Engineer: This site includes a phenylalanine at the very end of the target's chain. The target is the UPF0102 protein HYR54_17260 from Candidatus Bipolaricaulota, and the design is a 92-residue minibinder.

Target sequence: MAEHIRLGRRAEASAREFLKQHGYLIIAERYRWRGGEIDLIAREADCLVFIEVKSRSNHSHGLPEEAITSEKRRKLILTAQRYLSDHPTNLDTRFDVVALSQGKLRLYKNAFGLSDF

Starting binder: MPRYVRANDGGFVDRNILRLMYAFLKESLRELRRELRRSRSPRDRREARILIRMAEPLVRAIEDGRFNSRAFRRFVEFVDRYIRLMRRVRRQ

Predicted structure:
């Protein structure tokens, strides 16, 4: 198994436990379709939350880290809409980021309005 | 306040997702227009023009409250082609 895949899976597992400790109810993990994927889907209070797990990686294949994050987030938007089409809800929606850096986890609620597009 | 915009074919698009798609399209248009001004590649300029022609109707559909499932499928294709072009441009 490639090193970046193992690091990404450990980061997702850590993020899941971190979120549960912060009152998130995990609904789905690694939700996928041909248009993209979402790392975690959860409920927090009265919000349905689509979560990107971000970790440090040296395996960007020469692309800037911002460009890779932007591509992933654009595909996450498509996948979130696919999820909502398949799972209608009256909950407000939100996009959160969990960042893992140097063994520490940080939660950024409603993070997709912060110049990521 | 409605959380969804009803599509003409009976589907719904989440209001928050529409807002993000709109921001993405507007940013993409700025980048594509920059590519037209700066690229020395006729191939890349041609693709940028195609992508602009795809994005502009989608922007208008969102602004006019007419964004439907057909528009969403076109948006999916736009994202795929846009990412491929930008990867090629940034590699240069």
């Amino acid at each position: 198994m490639a090193e970046h895949i193992r690091l990404g899976r450990r980061a997702e597992a850590s993020a899941r436990e971190f979120l549960k400790q912060h009152g998130y109810l995990i609904i789905a993990e690694r939700y996928r379709w041909r248009g993209g994927e979402i790392d975690l889907i959860a409920r927090e209070a009265d919000c349905l939350v689509f979560i990107e797990v971000k970790s440090r990686s040296n395996h960007s294949h020469g692309l800037p880290e911002e460009a890779i994050t932007s591509e992933k987030r654009r595909k996450l938007i498509l996948t979130a809409q696919r999820y909502l089409s398949d799972h209608p809800t009256n909950l407000d929606t939100r996009f959160d980021v969990v960042a893992l850096s140097q063994g520490k986890l940080r939660l950024y609620k409603n993070a997709f309005g912060l110049s990521d597009f | 306040m409605p959380r969804y915009v009803r599509a003409n074919d009976g589907g719904f698009v989440d209001r928050n997702i529409l807002r993000l798609m709109y921001a993405f399209l507007k940013e993409s248009l700025r980048e594509l227009r920059r590519e037209l001004r700066r690229s020395r590649s006729p191939r890349d300029r041609r693709e940028a023009r195609i992508l602009i022609r795809m994005a502009e109707p989608l922007v208008r559909a969102i602004e006019d409250g007419r964004f439907n499932s057909r528009a969403f499928r076109r948006f999916v294709e736009f994202v795929d082609r846009y990412i491929r072009l930008m990867r090629r441009v940034r590699r240069q």

How do they fit together?

Analyst: All structures here are computed, and each outcome comes from rating a modelled interface, not from measurement. The binder's first helix lies against a hydrophobic patch that includes target Ile77, Phe95 and that terminal Phe117. Its third helix covers target Leu78 and reaches Glu71, while the loop before the first helix meets target Gln81, Leu84 and Thr93. Each trial mutates the working design, meaning the best so far.

Engineer: What does Asp14→Pro do in that binder loop?

Analyst: It ranks far lower than the start. Aspartate rests against target Leu84 and hydrogen-bonds to Thr93 and, through its backbone, to Gln81. With proline, the binder cannot be placed reliably. Its ring restricts the backbone and offers no polar group, either of which could upset this loop.

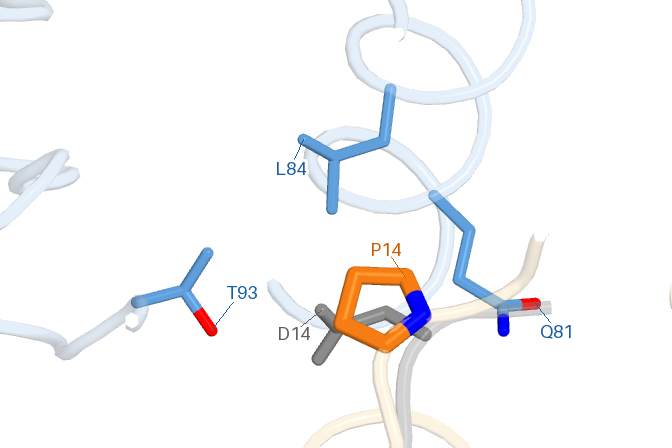
Binder Asp14→Pro, with the old side chain in gray, the new one in orange, and target Gln81, Leu84 and Thr93 in blue. These views use one predicted model apiece and draw its polar contacts as dashes; the text follows the consensus of the predictions, so the two can differ.

Engineer: And Leu20→Arg, in the first helix?

Analyst: That is computed to be unfavorable. Leucine nestles among target Ile77, Phe95, Phe112 and Phe117, whereas the arginine variant has no dependable docking position. The likely cost is putting a charge in an oily patch.

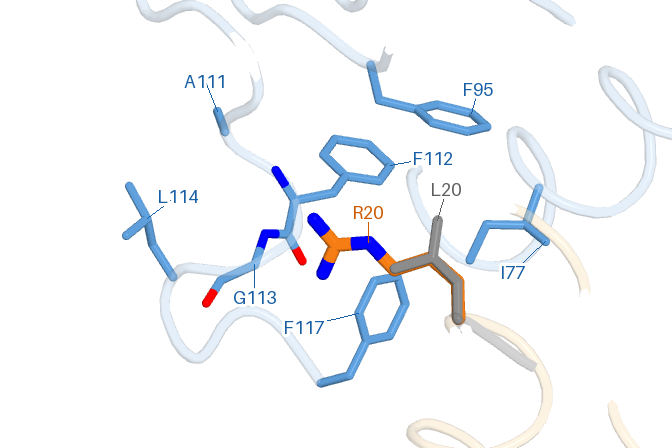
Leu20→Arg overlaid on the earlier pose, near target Ile77, Phe95, Phe112 and Phe117.

Engineer: How does Phe72→Lys fare in the third helix?

Analyst: The calculation strongly disfavors it. The ring lies against target Leu78 and Gln81, and with lysine the arrangement of the complex becomes uncertain. A flexible, charged chain probably cannot replace that broad nonpolar face.

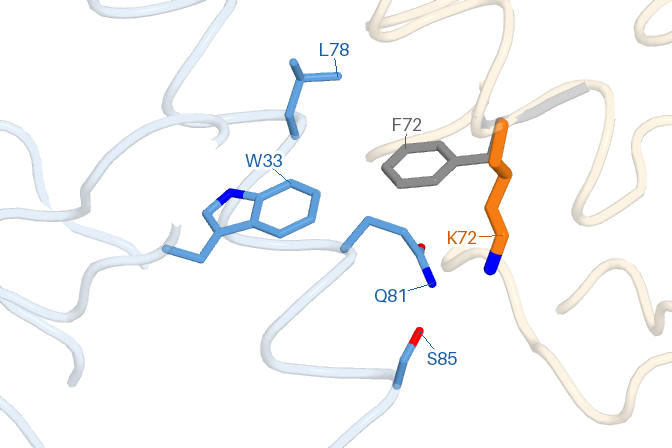
Phe72→Lys overlaid on the earlier pose, beside target Trp33, Leu78 and Gln81.

Engineer: Back in the loop, what about Asp14→Asn?

Analyst: It scores above the start and becomes the working design. Asparagine keeps the contact with target Leu84 and the hydrogen bond to Thr93, though binder positions 12 and 14 lose their backbone bonds to Gln81. Nearby, binder Asn16 gains a hydrogen bond to target Thr93, and binder Arg19 and Leu20 reach target Leu114 and Gly113, respectively. A neutral amide may suit this partly hydrophobic spot better than a charge. This also suggests that proline's problem goes beyond losing the Gln81 bond.

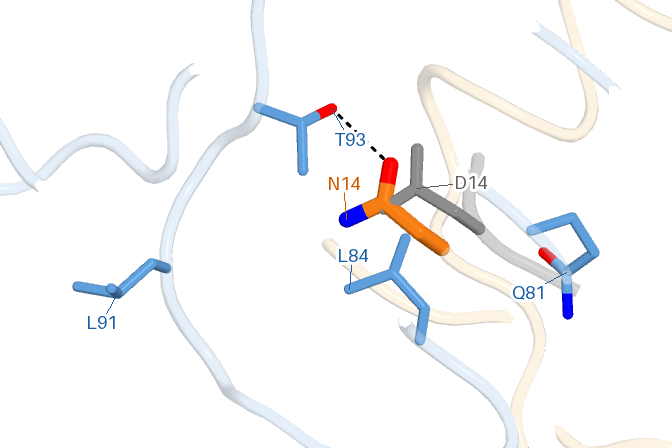
Asp14→Asn with target Gln81, Leu84, Leu91 and Thr93.

Engineer: What comes of Val79→Leu in the third helix?

Analyst: It is predicted to destabilize the complex greatly. Valine sits against target Leu78, and no trustworthy pose emerges with leucine. Both are hydrophobic, so I infer that the extra length or different branching fits poorly.

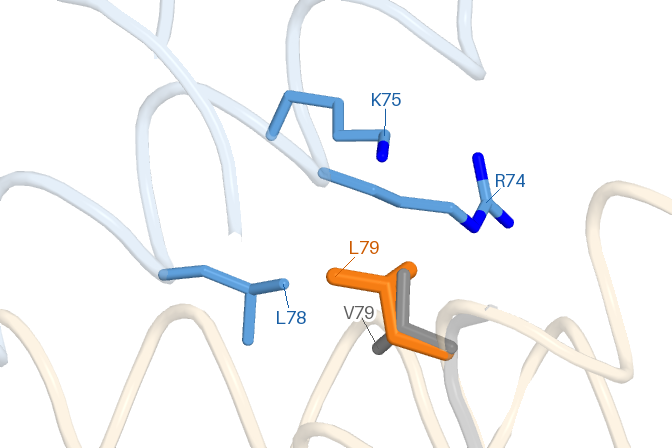
Val79→Leu superimposed on the earlier pose, with target Arg74, Lys75 and Leu78.

Engineer: Farther along that helix, how does Arg87→His do?

Analyst: It scores far below the working design. Arginine forms a salt bridge with target Glu71, while the histidine variant's placement is unresolved. Histidine is shorter and mostly neutral, so it probably cannot sustain that pairing.

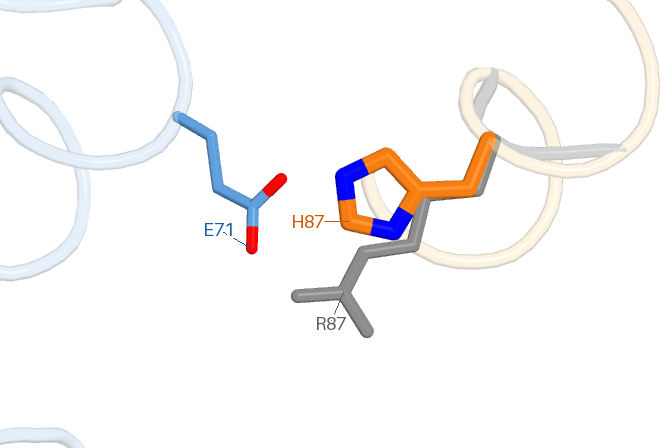
Arg87→His superimposed on the earlier pose, with target Glu71.

Engineer: And Asp80→Asn, on the same helix?

Analyst: It ranks about level with the working design, so Asp80 stays. Aspartate has no consistent target partner, and asparagine adds a hydrogen bond to target Lys75. Such a bond may do little more than replace one with water.

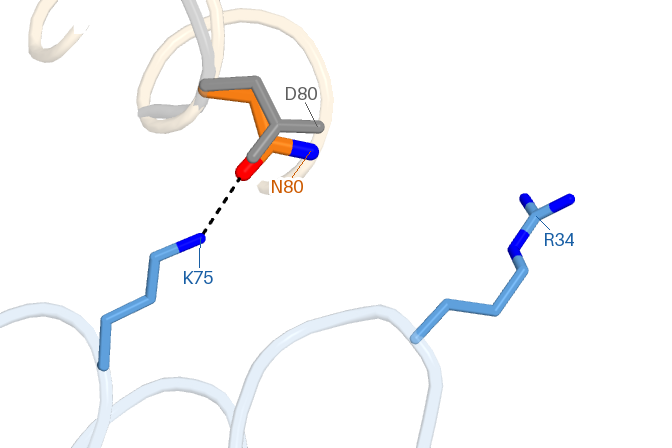
Asp80→Asn with target Arg34 and Lys75.

Engineer: What happens with Phe72→Ile?

Analyst: It is computed to be highly unfavorable. In the working design, the ring touches target Trp33 as well as Leu78 and Gln81. Isoleucine leaves the docking in doubt, which suggests that hydrophobicity is insufficient without the ring's reach and flat shape.

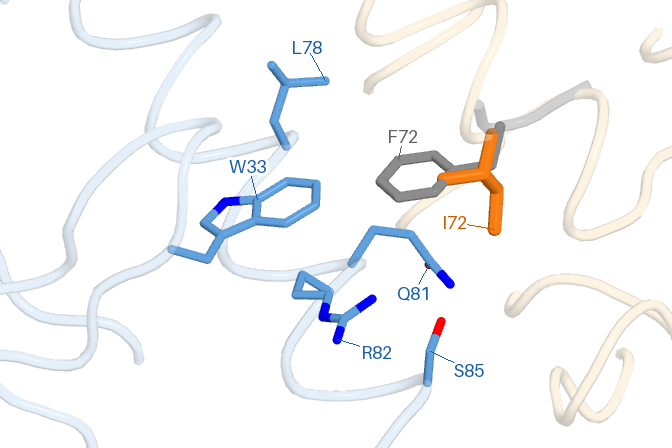
Phe72→Ile laid onto the earlier pose, near target Trp33, Leu78 and Gln81.

Engineer: How about Phe72→Tyr?

Analyst: That also ranks far lower. Tyrosine keeps the ring, yet yields no reliable model of the contacts with target Trp33, Leu78 and Gln81. Its hydroxyl may be crowded or lack a polar partner. Taken with lysine and isoleucine, it points to a need for both the shape and the nonpolar character of phenylalanine.

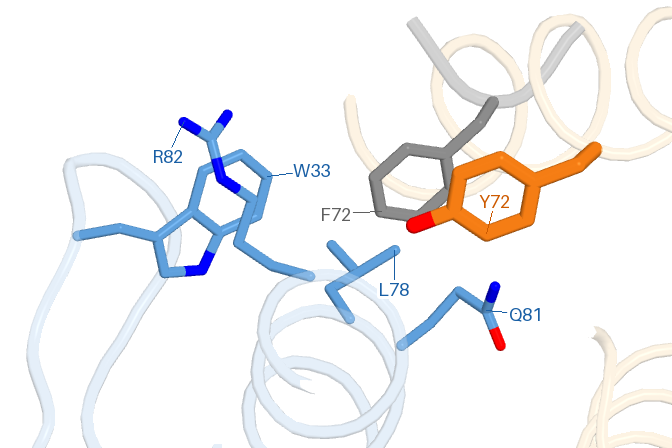
Phe72→Tyr with target Trp33, Leu78, Gln81 and Arg82.

Engineer: In the first helix, what does Ile17→His do?

Analyst: It is heavily disfavored by the calculation. Isoleucine presses against target Gln81 and Phe95, and with histidine the binder's position is unclear. A polar ring is plausibly a poor substitute for an aliphatic chain beside Phe95.

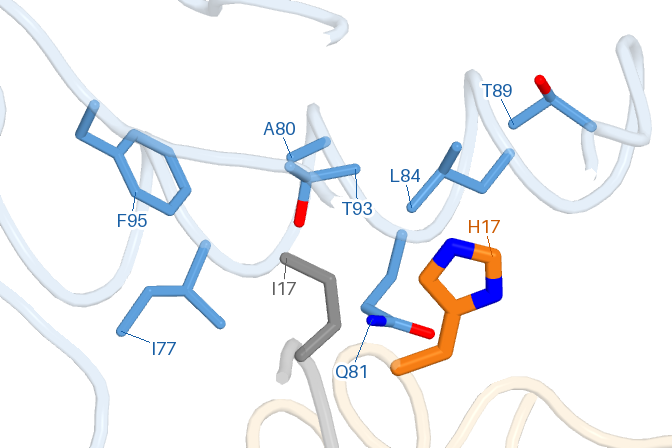
Ile17→His among target Ile77, Ala80, Gln81, Leu84 and Phe95.

Engineer: What is the result of Arg73→Asp in the third helix?

Analyst: It is predicted to stabilize the complex, and joins Asn14 in the working design. Arginine makes no lasting target contact, whereas aspartate forms a salt bridge with target Arg34. Binder Asn14 loses some packing against target Thr93, but placing a negative charge opposite a positive one appears to outweigh that.

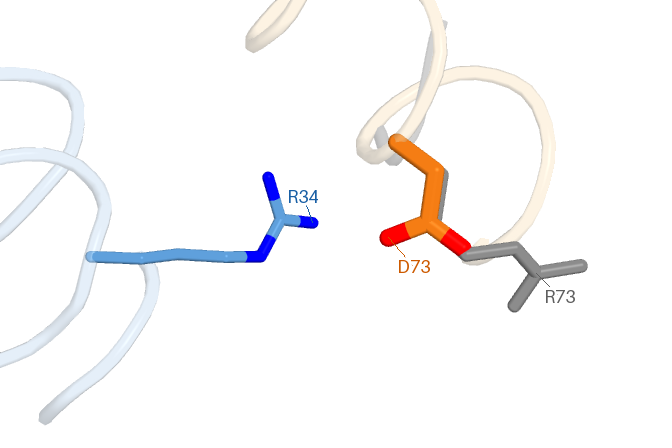
Arg73→Asp with target Arg34.

Engineer: And Glu27→Gln, in the first helix?

Analyst: It scores about the same and is not carried forward. Glutamate's salt bridge with target Arg74 becomes a hydrogen bond, and glutamine also leans on target Phe117. The charge seems dispensable when those contacts take its place.

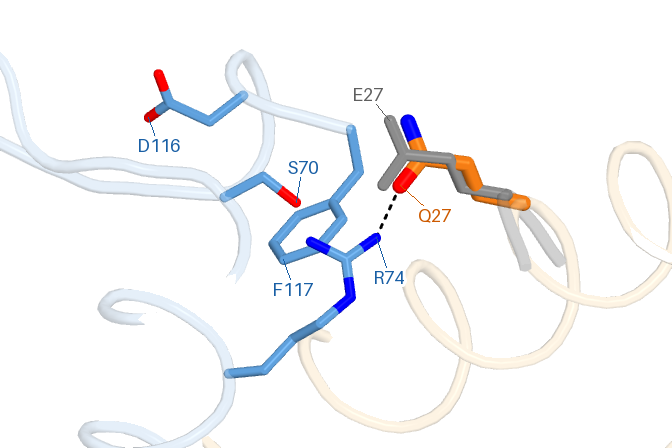
Glu27→Gln with target Ser70, Arg74, Asp116 and Phe117.

Engineer: What about Tyr4→Leu, in the loop near the binder's N-terminus?

Analyst: The mutation is computed to be roughly neutral, so tyrosine remains. Leucine still touches target Thr89 but lacks tyrosine's hydrogen bond to its backbone. Binder Arg3 also loses a bond to the backbone of target Asn90, while binder Phe12 gains contact with target Pro88. These changes may cancel, or each may matter little.

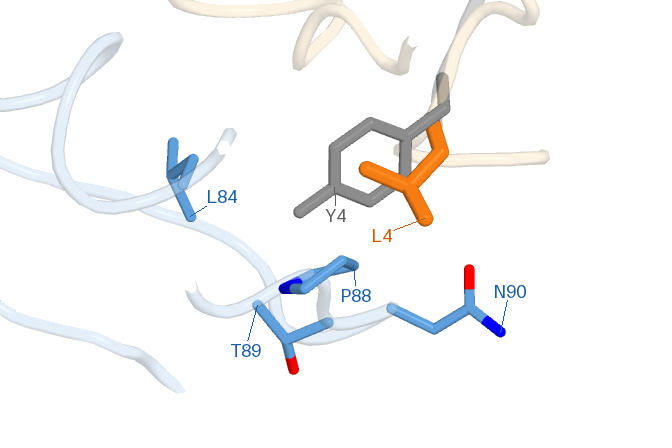
Tyr4→Leu with target Leu84, Pro88, Thr89 and Asn90.

Engineer: How does Tyr82→Asn fare in the third helix?

Analyst: It scores far below the working design. Tyrosine only grazes target Arg74, yet the asparagine variant has no convincing pose, so the contacts do not explain the drop. The ring might support the binder's own fold, or asparagine might weaken the helix.

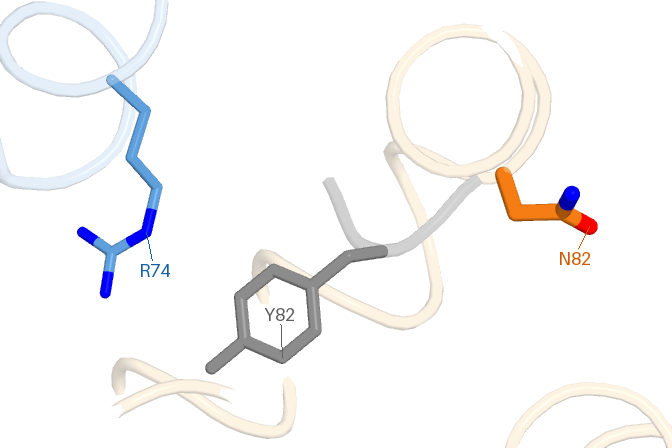
Tyr82→Asn laid onto the earlier pose, beside target Arg74.

Engineer: Returning to the first helix, what does Glu27→Asp do?

Analyst: It is predicted to destabilize the complex substantially. Aspartate keeps the charge but is a methylene shorter, and the salt bridge to target Arg74 disappears with no stable contact in its place. Since glutamine is tolerated, reach seems to matter more here than charge.

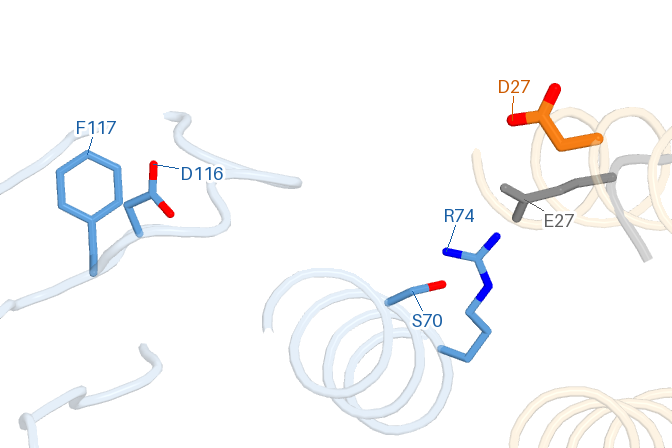
Glu27→Asp with target Ser70, Arg74, Asp116 and Phe117.

Engineer: And Phe24→Met, a helical turn away?

Analyst: It ranks far higher and enters the working design. Methionine keeps the ring's contacts with target Arg74 and Phe117 and adds Ile77. Binder Met21 now meets target Gln81, and binder Arg30 hydrogen-bonds to the backbone of target Phe117. The flexible side chain may let the whole helix settle more closely. The gain comes despite binder Arg87 lying near the like charge of target Lys75.

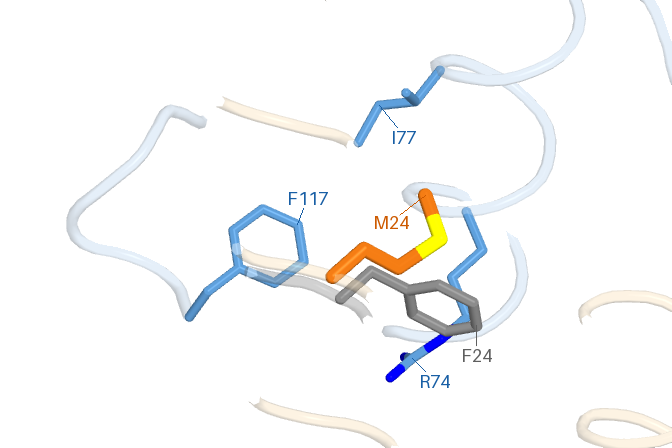
Phe24→Met with target Arg74, Ile77 and Phe117.

Engineer: What comes of Arg90→Lys, near the end of the third helix?

Analyst: The calculation has no real preference, and Arg90 stays. In this background neither side chain holds a target contact, which fits an unchanged rank. A backbone hydrogen bond appears between binder Phe12 and target Gln81, without evident benefit.

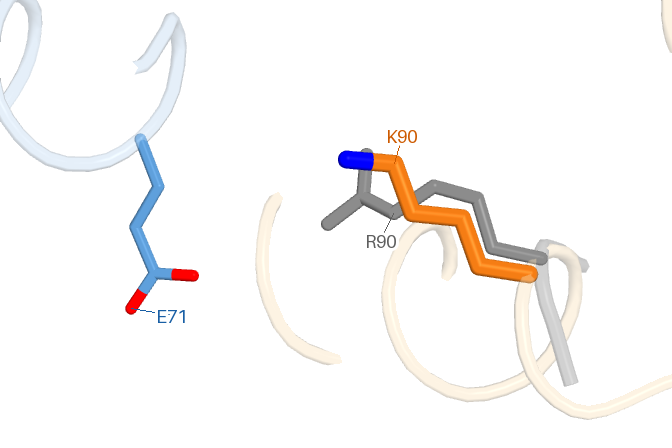
Arg90→Lys with target Glu71.

Engineer: How does Val13→Gln do, in the loop before the first helix?

Analyst: It scores on a par with the working design and is not kept. Valine brushes target Gln81, while glutamine finds no regular partner. Binder Gly11 and Phe12 pick up contacts with Gln81, and binder Phe72 with target Arg82, but these seem to add little overall.

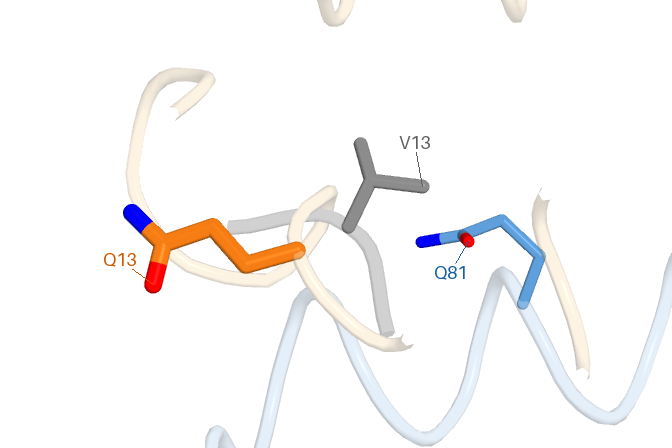
Val13→Gln with target Gln81.

Engineer: Which design ranks highest overall?

Analyst: The one carrying Asp14→Asn/Phe24→Met/Arg73→Asp. It scores far above the start, and its interface is predicted with confidence.

Final sequence: MPRYVRANDGGFVNRNILRLMYAMLKESLRELRRELRRSRSPRDRREARILIRMAEPLVRAIEDGRFNSRAFDRFVEFVDRYIRLMRRVRRQ

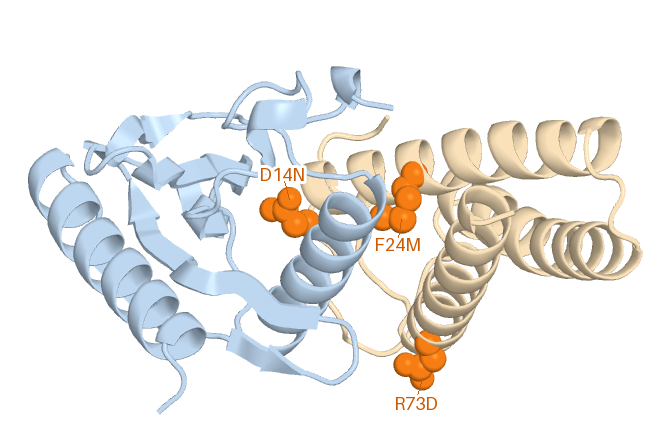
The whole final complex, with the target pale blue, the binder pale orange, and the side chains of Asp14→Asn/Phe24→Met/Arg73→Asp as orange spheres.

Engineer: So what does this target want from a binder?

Analyst: The predictions favor a closely fitted hydrophobic core spread over two helices. On the first, binder Ile17, Leu20 and Met24 cover the patch formed by target Ile77, Phe95 and Phe117, with flexible methionine preferred to phenylalanine at 24. On the third, binder Phe72 and Val79 flank target Leu78. Shape appears to count there, with a plain aromatic ring favored at 72 and a compact branched side chain at 79. Binder Tyr82 is also worth keeping, though its role is uncertain.

Around that core, the predictions favor polar groups matched to their neighbors. On the binder, that means a neutral amide at 14 for target Thr93, an acid at 73 for target Arg34, arginine at 87 for target Glu71, and glutamate or glutamine at 27 to reach target Arg74. They argue against proline at 14, charged or polar replacements at 17, 20 and 72, assuming that one hydrophobic residue can stand in for another at 72 or 79, and shortening the side chains at 27 and 87.